# Fitting an antibody to a putative gamma-glutamylcyclotransferase

A protein surface that mixes arginine with alanine and glycine poses a double chemical problem. Arginine carries a positive charge at the end of a long, flexible stalk, whereas the small residues offer little beyond a methyl group or bare backbone. Here an antibody Fv faces such a surface on a putative gamma-glutamylcyclotransferase from Acetobacteraceae.

Target sequence: MRVFLYGTLLDPRVLAARAGRHGLRGVPAILPGWRRVALRGQPYPTLLRARCHSVHGLVVTLAGAPLRRLHAYEGAAYRLRPVRLRLSRGRLAALAWIAHPALAAAGSPWRTLP

Starting antibody: VH: EVQLVQSGAEVKKPGSSVKVSCKASGGTFESLYSSWVRQAPGQGLEWMGGISPQVDLANYAQKFQGRVTITADESTSTAYMELSSLRSEDTAVYYCARLLESEIEVHYSWGQGTLVTVSS VL: NFMLTQPHSVSESPGKTVTISCTRSSGSIRYDAVYWYQQRPGSAPTTVIYRNDFRPSGVPDRFSGSIDSSSNSASLTISGLKTEDEADYYCQSREEGSNIYVFGGGTKLTVL

A model of the two together, with the target as the first chain:
């Protein structure tokens, strides 16, 4: 399963720790047509559809226990949703953890926790 | 209006098992997370476990590990909890608490509760 | 492993404001969302606040939630108290990076 990372899991130490597995390799990818925002009342990110915007991140291949541990880390409010990525060598279908739009702080770009 | 309807009260003998259901109705909903919470007479709320159906991820409180199984049937919008090796101290009201989404909003809903009485 | 500590009981007069605290023993309160539930005697719980400060549809705006990082606590505030607000209130959060959840011990609110 290919998963696009755009938030706290972009830090490779966080990714390894939360997946319970070292050596997970991310490939740079762009998600066009979306923007990264904070959740309402919280400093964690989600995505909203937005024309003429894009999100930079990493795509990783996940399955089994690493995927389940990362899903637990993201939390119950997030759903894996299909996205289409742009890579240096073309397009790729993937999934991303995205919260329901009703939970998004549309006017608040996501920032790293202090 | 989201309604979570649980199966009816049960009287069980020690050593047996119980399976409680929790069906979502009142619209079209997708389940993000379904959890089970119990409350013994005169006590507070106790989290037992929950399931994220999209990745078939169930987690349990350590106290119940090995005795509880939580499952979901997305085709019927129903969550299940099965508790085995019942003891008298398992007498409690069992609640489902579910995070559900519709097209426009997210619902954090509780079932009506299911009384399970364990007695000889 | 962490605990959520709530006062055992609070009381206040109708029309006044009450705040119920929920203190997290380890890990920062900022990272894992806090939920608040109301349970009237003989009834199932209902959700009054989710994800720190969201009100579900149908919950009066006199219910509000907040986070205080300096005290590592969450608060449920009920303004304009009504006798119907007399209930037990529970906070809930999760162990960081997992799907393991913990409830606070509950607070009995009495409206005198």
């Amino acid at each position: 399963m290919r998963v696009f990372l755009y938030g706290t899991l972009l830090d490779p130490r966080v990714l390894a720790a939360r997946a319970g597995r070292h050596g997970l390799r991310g490939v740079p990818a762009i998600l066009p047509g979306w923007r990264r925002v904070a959740l309402r009342g919280q400093p964690y990110p989600t995505l909203l559809r937005a024309r003429c915007h894009s999100v930079h991140g990493l795509v990783v291949t996940l399955a089994g226990a690493p995927l389940r541990r990362l899903h637990a880390y993201e939390g119950a409010a997030y759903r894996l949703r299909p996205v289409r990525l742009r890579l240096s060598r073309g397009r790729l279908a993937a999934l991303a953890w995205i919260a329901h739009p009703a939970l998004a702080a549309a006017g608040s770009p996501w920032r790293t926790l202090p | 209006e989201v309604q979570l309807v649980q199966s009816g009260a049960e009287v069980k003998k020690p050593g047996s098992s119980v399976k409680v259901s929790c069906k979502a109705s009142g619209g079209t909903f997708e389940s993000l997370y379904s959890s089970w919470v119990r409350q013994a007479p005169g006590q507070g709320l106790e989290w037992m476990g929950g399931i994220s159906p999209q990745v078939d991820l169930a987690n349990y409180a350590q106290k119940f590990q090995g005795r509880v199984t939580i499952t979901a049937d997305e085709s019927t919008s129903t969550a299940y909890m099965e508790l085995s090796s019942l003891r008298s101290e398992d007498t409690a009201v069992y609640y489902c608490a579910r995070l559900l989404e519709s097209e426009i909003e997210v619902h954090y809903s509780w079932g009506q509760g299911t009384l399970v009485t364990v007695s000889s | 492993n962490f605990m959520l500590t709530q006062p055992h009981s609070v009381s206040e007069s109708p029309g006044k404001t009450v705040t119920i605290s929920c203190t997290r023993s380890s890990g920062s309160i900022r990272y894992d969302a806090v939920y608040w539930y109301q349970q009237r005697p003989g009834s199932a719980p209902t959700t009054v606040i989710y994800r720190n400060d969201f009100r579900p549809s149908g919950v009066p705006d006199r219910f509000s939630g907040s986070i205080d990082s300096s005290s590592n606590s969450a608060s449920l505030t009920i303004s304009g108290l009504k006798t119907e607000d007399e209930a037990d209130y529970y906070c809930q959060s999760r162990e960081e990076g997992s799907n393991i959840y913990v409830f606070g011990g509950g607070t009995k609110l009495t409206v005198l």

Antibody residues carry the prefix H: (heavy) or L: (light) and are numbered sequentially along each chain; unprefixed residues belong to the target. Each variant is compared with the parent sequence, the best design so far, and only improvements are carried forward. All structures and outcomes are computed predictions, plausible but untested by experiment.

## L:S98I

The L:S98I variant is predicted to bind about as strongly as the parent sequence. Serine in CDR-L3 only grazes the target's A72, and isoleucine does the same, so the added hydrocarbon apparently finds nothing more to cover.

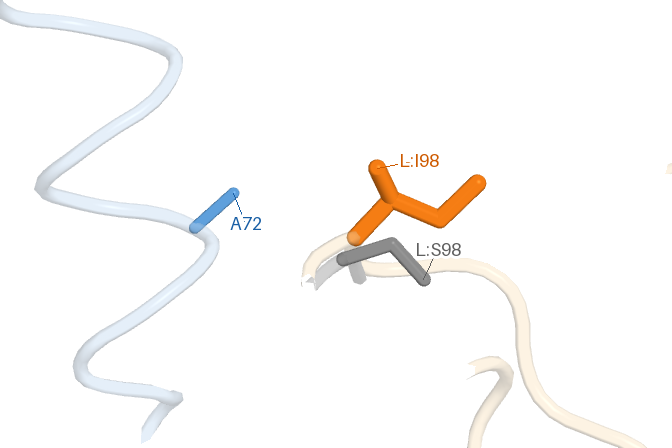
L:S98I beside target A72, with the old side chain in gray, the new one in orange and the target in blue. These views use one predicted model apiece and draw its polar contacts as dashes; a bond that most other predictions lack is treated as absent in the text.

## L:N99W

Relative to the parent sequence, L:N99W seems in the prediction to disfavor complex formation. Asparagine in CDR-L3 rests on A72. Tryptophan spreads over H71, A72 and G75, and H:S52 gains a hydrogen bond to H71. These added contacts do not explain the setback, although the rigid indole may be awkward to accommodate.

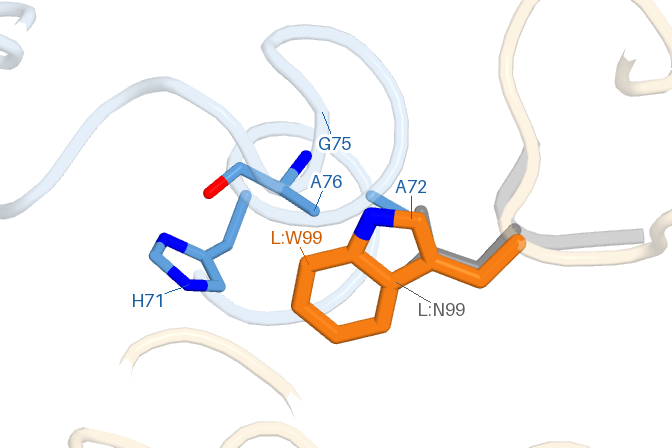
L:N99W with target H71, A72, G75 and A76.

## H:L57W

H:L57W is predicted to leave the antibody's hold on the target about as it was. Leucine in CDR-H2 lies against the helical residues R68, H71 and A72. Tryptophan keeps only R68, while H:V55 gains contact with L67, perhaps offsetting the loss.

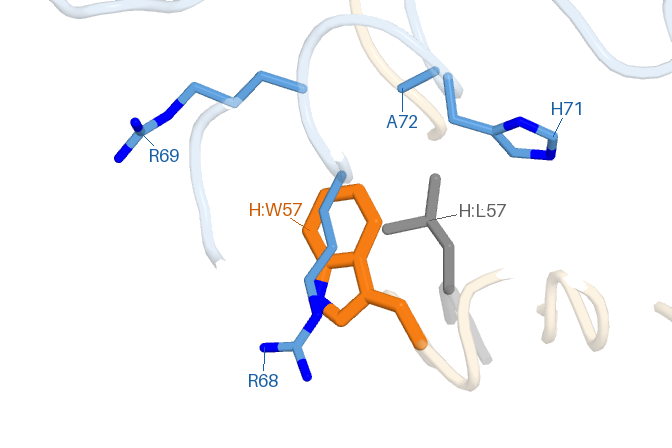
H:L57W with target R68, R69, H71 and A72.

## H:S52T/H:E103D/L:Y31R/L:D53N

This variant is expected to bind about as strongly as the parent sequence. The conservative heavy-chain substitutions preserve a glancing contact with H71 and a backbone hydrogen bond to H100, respectively. L:Y31R trades packing and a backbone hydrogen bond at Y44 for a backbone hydrogen bond to Q42, and L:D53N gives up faint contact with R40 and G41.

Elsewhere, H:E101 loses its salt bridge to R79, and L:Y50 and L:F54 lose their packing against L103. The contacts do not show why these losses cost so little.

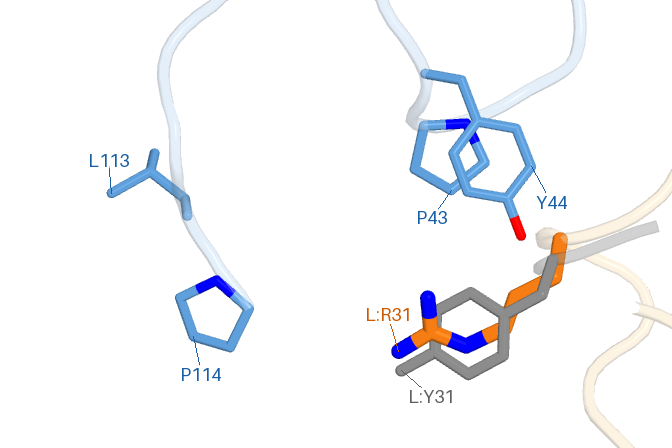
L:Y31R with target P43, Y44, L113 and P114.

## L:A33Y

Compared with the parent sequence, L:A33Y is predicted to strongly disfavor complex formation. Alanine in CDR-L1 just reaches Q42, and with tyrosine there the antibody cannot be placed reliably on the target. The position may lack room for an aromatic ring.

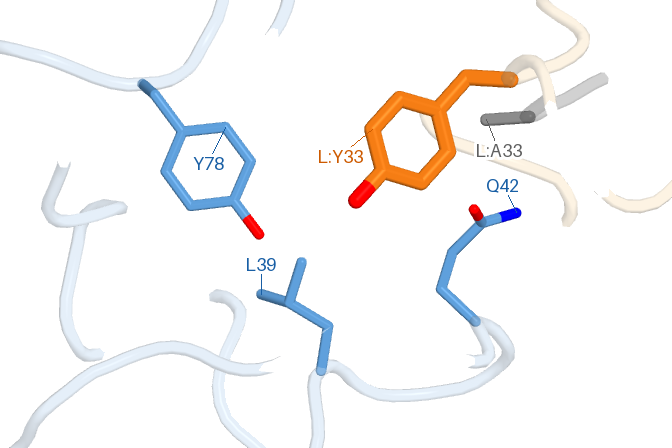
L:A33Y with target L39, Q42 and Y78.

## H:S102Q

H:S102Q leaves the predicted hold much looser than that of the parent sequence. Serine in CDR-H3 makes a backbone hydrogen bond to H100, whereas the glutamine variant has no dependable binding geometry. Glutamine has the same backbone atoms, so its longer side chain may instead disturb the shape of the loop.

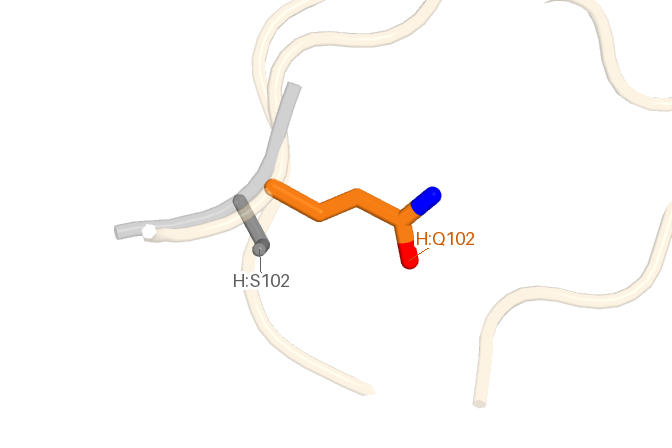
H:S102Q, with no target residue near enough to be drawn.

## L:A33Q

The L:A33Q variant is expected to bind far less strongly. Alanine's slight contact with Q42 again gives way to an uncertain complex. Flexible, polar glutamine fares as poorly as aromatic tyrosine, which suggests that the limit here is size.

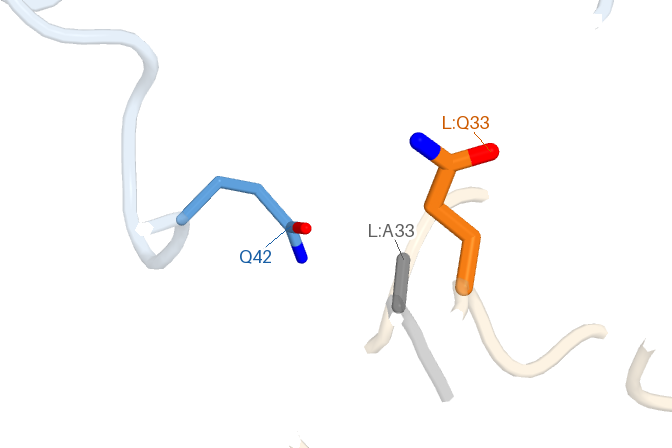
L:A33Q with target Q42.

## L:N99M

Relative to the parent sequence, L:N99M seems, as modelled, to favor complex formation, and it is carried forward. Asparagine packs against A72 alone, while methionine extends from that helical residue onto G75 and A76 in the following loop.

Alanine and glycine allow a nonpolar chain to lie close to the backbone. Tryptophan also enlarges the contact here yet fares worse, so methionine's advantage plausibly comes from being slender and flexible enough to follow the surface.

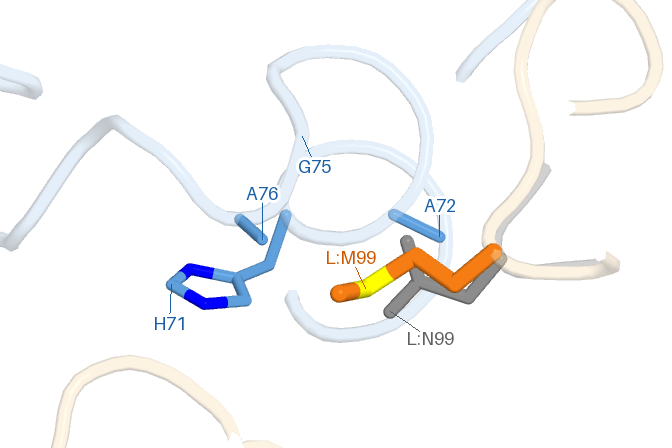
L:N99M with target H71, A72, G75 and A76.

## H:Y33R

H:Y33R is expected to leave the hold about as it is in the new parent sequence. Tyrosine in CDR-H1 covers A76, whereas arginine hydrogen-bonds to H71 and the backbone of A76. L:Y31 also gains a backbone hydrogen bond to Q42.

In exchange, H:L32 loses its packing against R79, H:L99 its packing against A76, and H:E103 its backbone hydrogen bond to H100. The gains and losses appear to cancel.

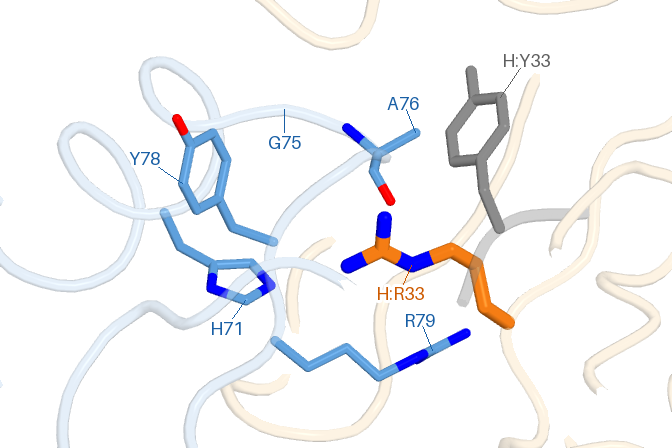
H:Y33R with target H71, G75, A76, Y78 and R79.

## H:E30Y

The H:E30Y variant is predicted to bind more strongly, and it becomes the parent sequence. Glutamate in CDR-H1 both lies against the strand residue R79 and forms a salt bridge with it. Tyrosine keeps the packing without the charge pair.

An aromatic ring offers arginine a broad face and is less costly to remove from water than a carboxylate. Since H:E101 also pairs with R79, another acid may be worth less here than a ring.

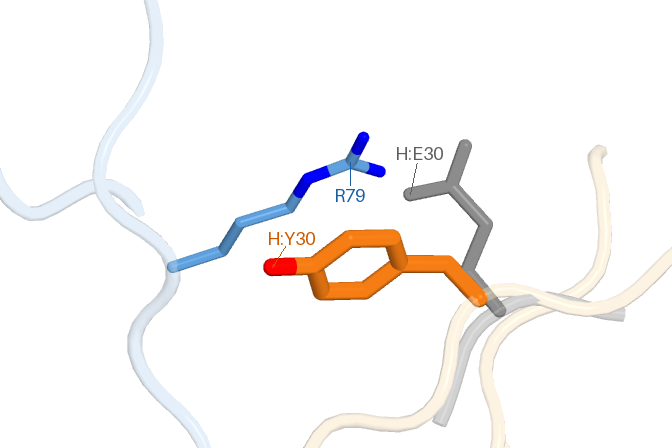
H:E30Y with target R79.

## H:I104L/L:D32E/L:D53N/L:F54I

Relative to the parent sequence, this combination is expected to favor complex formation, and all four substitutions are kept. H:I104L remains at the fringe of H100 and A102, as L:D32E does at Q42. In CDR-L2, L:D53N exchanges a salt bridge to R40 for a faint contact with G41, and L:F54I retains R40 but releases L103.

Neighboring L:N52 gains a hydrogen bond to the backbone of G41, so CDR-L2 may sit better against this target loop. No single substitution can be credited.

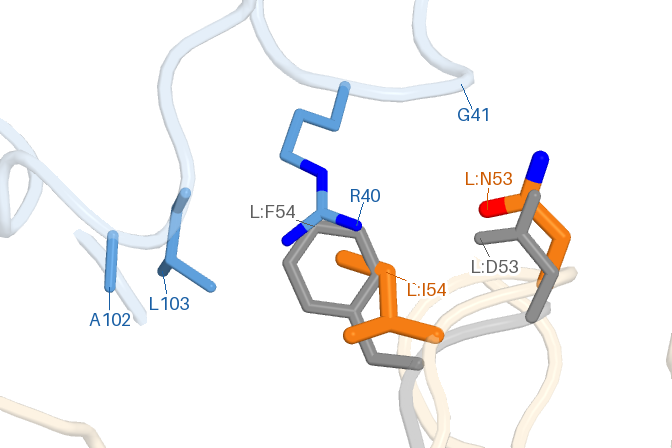
L:F54I and L:D53N with target R40, G41, A102 and L103.

## H:Q54I

H:Q54I leaves the modelled hold far looser than that of the updated parent sequence. Glutamine in CDR-H2 lies against L80 and hydrogen-bonds to its backbone; with isoleucine, no reliable arrangement emerges. A hydrocarbon side chain cannot make that bond, which may help anchor the loop to the target strand.

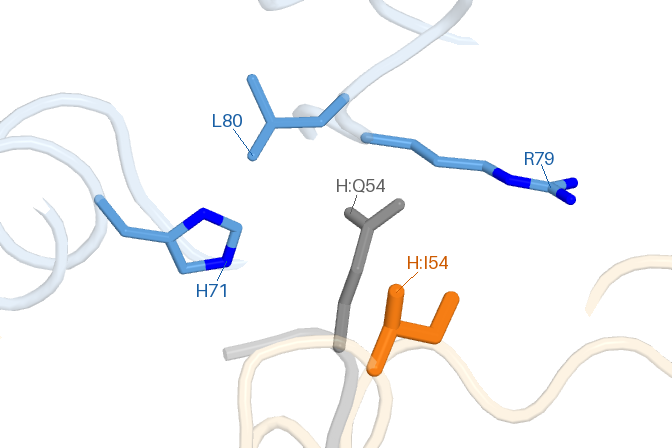
H:Q54I laid onto the earlier design's pose, with target H71, R79 and L80.

## L:Y50N

The L:Y50N variant is predicted to bind about as strongly as the parent sequence. This framework tyrosine leans on L103, which the shorter asparagine scarcely reaches. H:L32 and H:L99 gain packing against A77, possibly in compensation.

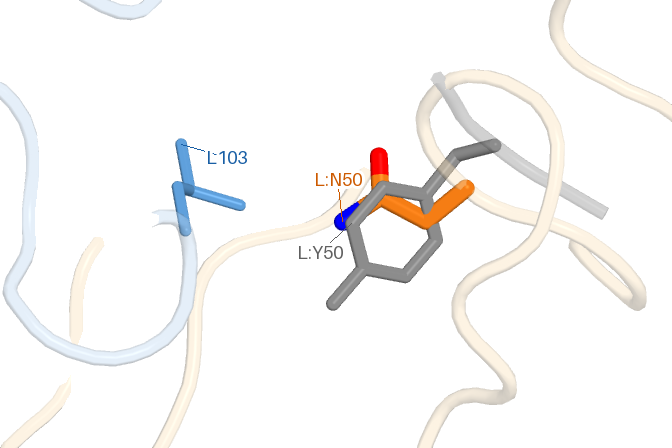
L:Y50N with target L103.

## H:L32I/H:V55S/L:Y31V/L:Y50N

Compared with the parent sequence, this set seems, as modelled, to strongly disfavor complex formation. Beforehand, H:L32 contacts R79, H:V55 sits against L67, R68 and H71, and L:Y50 meets L103. L:Y31 covers P43 and Y44, with a backbone hydrogen bond to the latter.

The variant's contacts cannot be assigned with confidence. Loss of nonpolar surface is a plausible cause, and because L:Y50N alone is tolerated, suspicion falls on the other substitutions or on the combination.

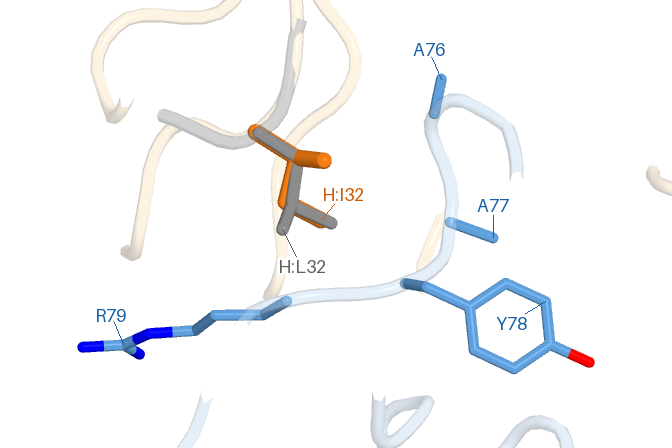
H:L32I laid onto the earlier design's pose, with target A76, A77, Y78 and R79.

## H:Y30I/H:V55A/H:L104I/L:E32G

These substitutions are predicted to leave the hold much looser, with no well-defined complex. They remove the ring that meets R79 and shorten the valine against L67, R68 and H71. The other two alter marginal contacts, of H:L104 with H100 and A102 and of L:E32 with Q42. Reduced packing or the extra flexibility of glycine could be responsible, but the effects cannot be separated.

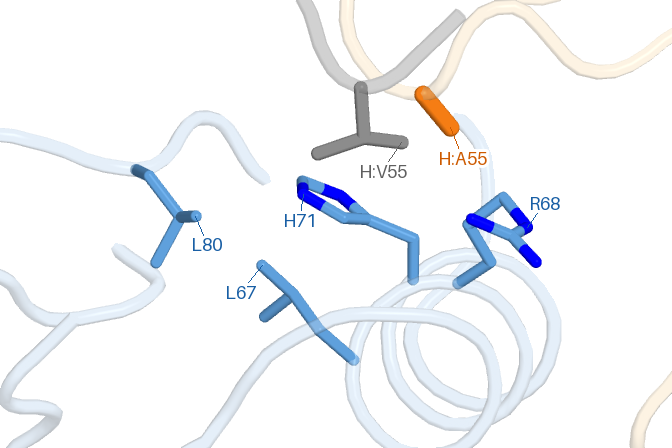
H:V55A with target L67, R68, H71 and L80.

## H:E101G/L:Y31R/L:E32N/L:M99N

This variant is expected to bind far less strongly. H:E101G removes the salt bridges to R79 and R81 and most of the contact with H100. L:M99N withdraws from G75 and A76, keeping only A72. L:Y31R preserves the interactions with Y44 but loses P43, and L:E32N still only brushes Q42.

Elsewhere, H:V55 loses R68, and a backbone hydrogen bond to H100 passes from H:E103 to H:E105. Reversing the favorable methionine substitution likely contributes, as may leaving the arginines without their acidic partner.

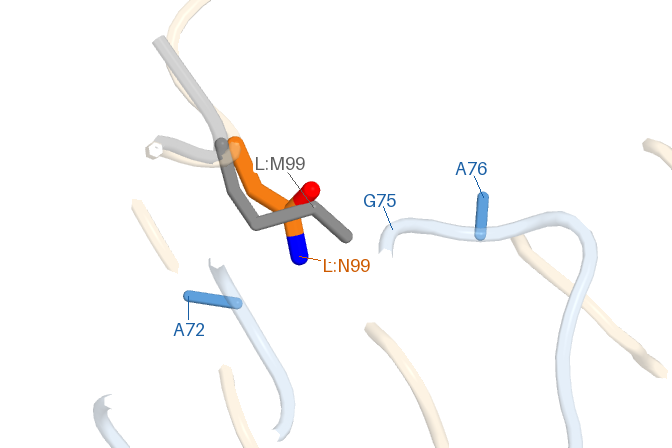
L:M99N with target A72, G75 and A76.

## H:Y30D/H:Q54I/H:E101L/H:L104D

Relative to the parent sequence, this combination is predicted to greatly disfavor complex formation. It removes the ring at R79, the amide that bonds to L80 and the acid that pairs with R79 and R81, and it places a charge where leucine skirts H100 and A102. No trustworthy binding geometry results. H:Q54I is very damaging alone, so little can be inferred about the other three.

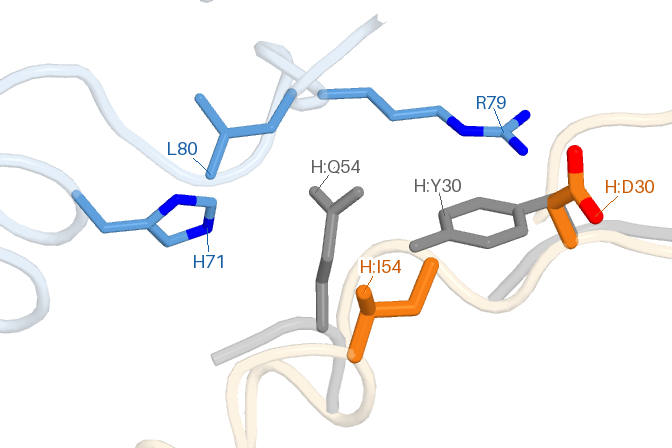
H:Q54I and H:Y30D laid onto the earlier design's pose, with target H71, R79 and L80.

## The resulting antibody and the preferences of the site

The best design carries H:E30Y/H:I104L/L:D32E/L:D53N/L:F54I/L:N99M. It is predicted to bind far better than the starting antibody, with a confidently modelled interface.

Final sequence: VH: EVQLVQSGAEVKKPGSSVKVSCKASGGTFYSLYSSWVRQAPGQGLEWMGGISPQVDLANYAQKFQGRVTITADESTSTAYMELSSLRSEDTAVYYCARLLESELEVHYSWGQGTLVTVSS VL: NFMLTQPHSVSESPGKTVTISCTRSSGSIRYEAVYWYQQRPGSAPTTVIYRNNIRPSGVPDRFSGSIDSSSNSASLTISGLKTEDEADYYCQSREEGSMIYVFGGGTKLTVL

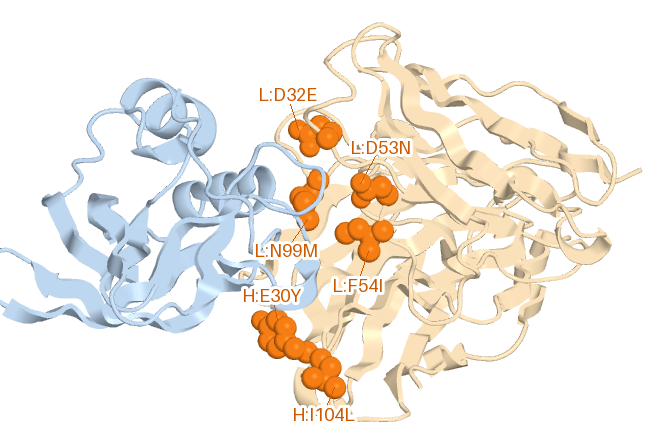
The final complex, with the target in pale blue, the antibody in pale orange and the side chains that differ from the start as orange spheres.

Along the target strand from R79 to R81, the predictions favor an aromatic ring at H:30, a hydrogen-bonding amide at H:54 and, on less direct evidence, an acid at H:101. Over A72, G75 and A76, they favor a flexible nonpolar chain at L:99, with methionine preferred to asparagine or tryptophan.

The modelled interface also uses nonpolar H:V55 and H:L57 against the helix, aromatic L:Y31 against P43 and Y44, and hydrogen bonds from L:R51, L:N52, L:R94 and the CDR-H3 backbone, although their separate contributions are uncertain. H:33, H:57, L:50 and L:98 each tolerate the one replacement tried, without benefit.

The predictions argue against enlarging L:A33 or H:S102, replacing H:Q54 with a hydrocarbon side chain, or trimming several packing residues at once.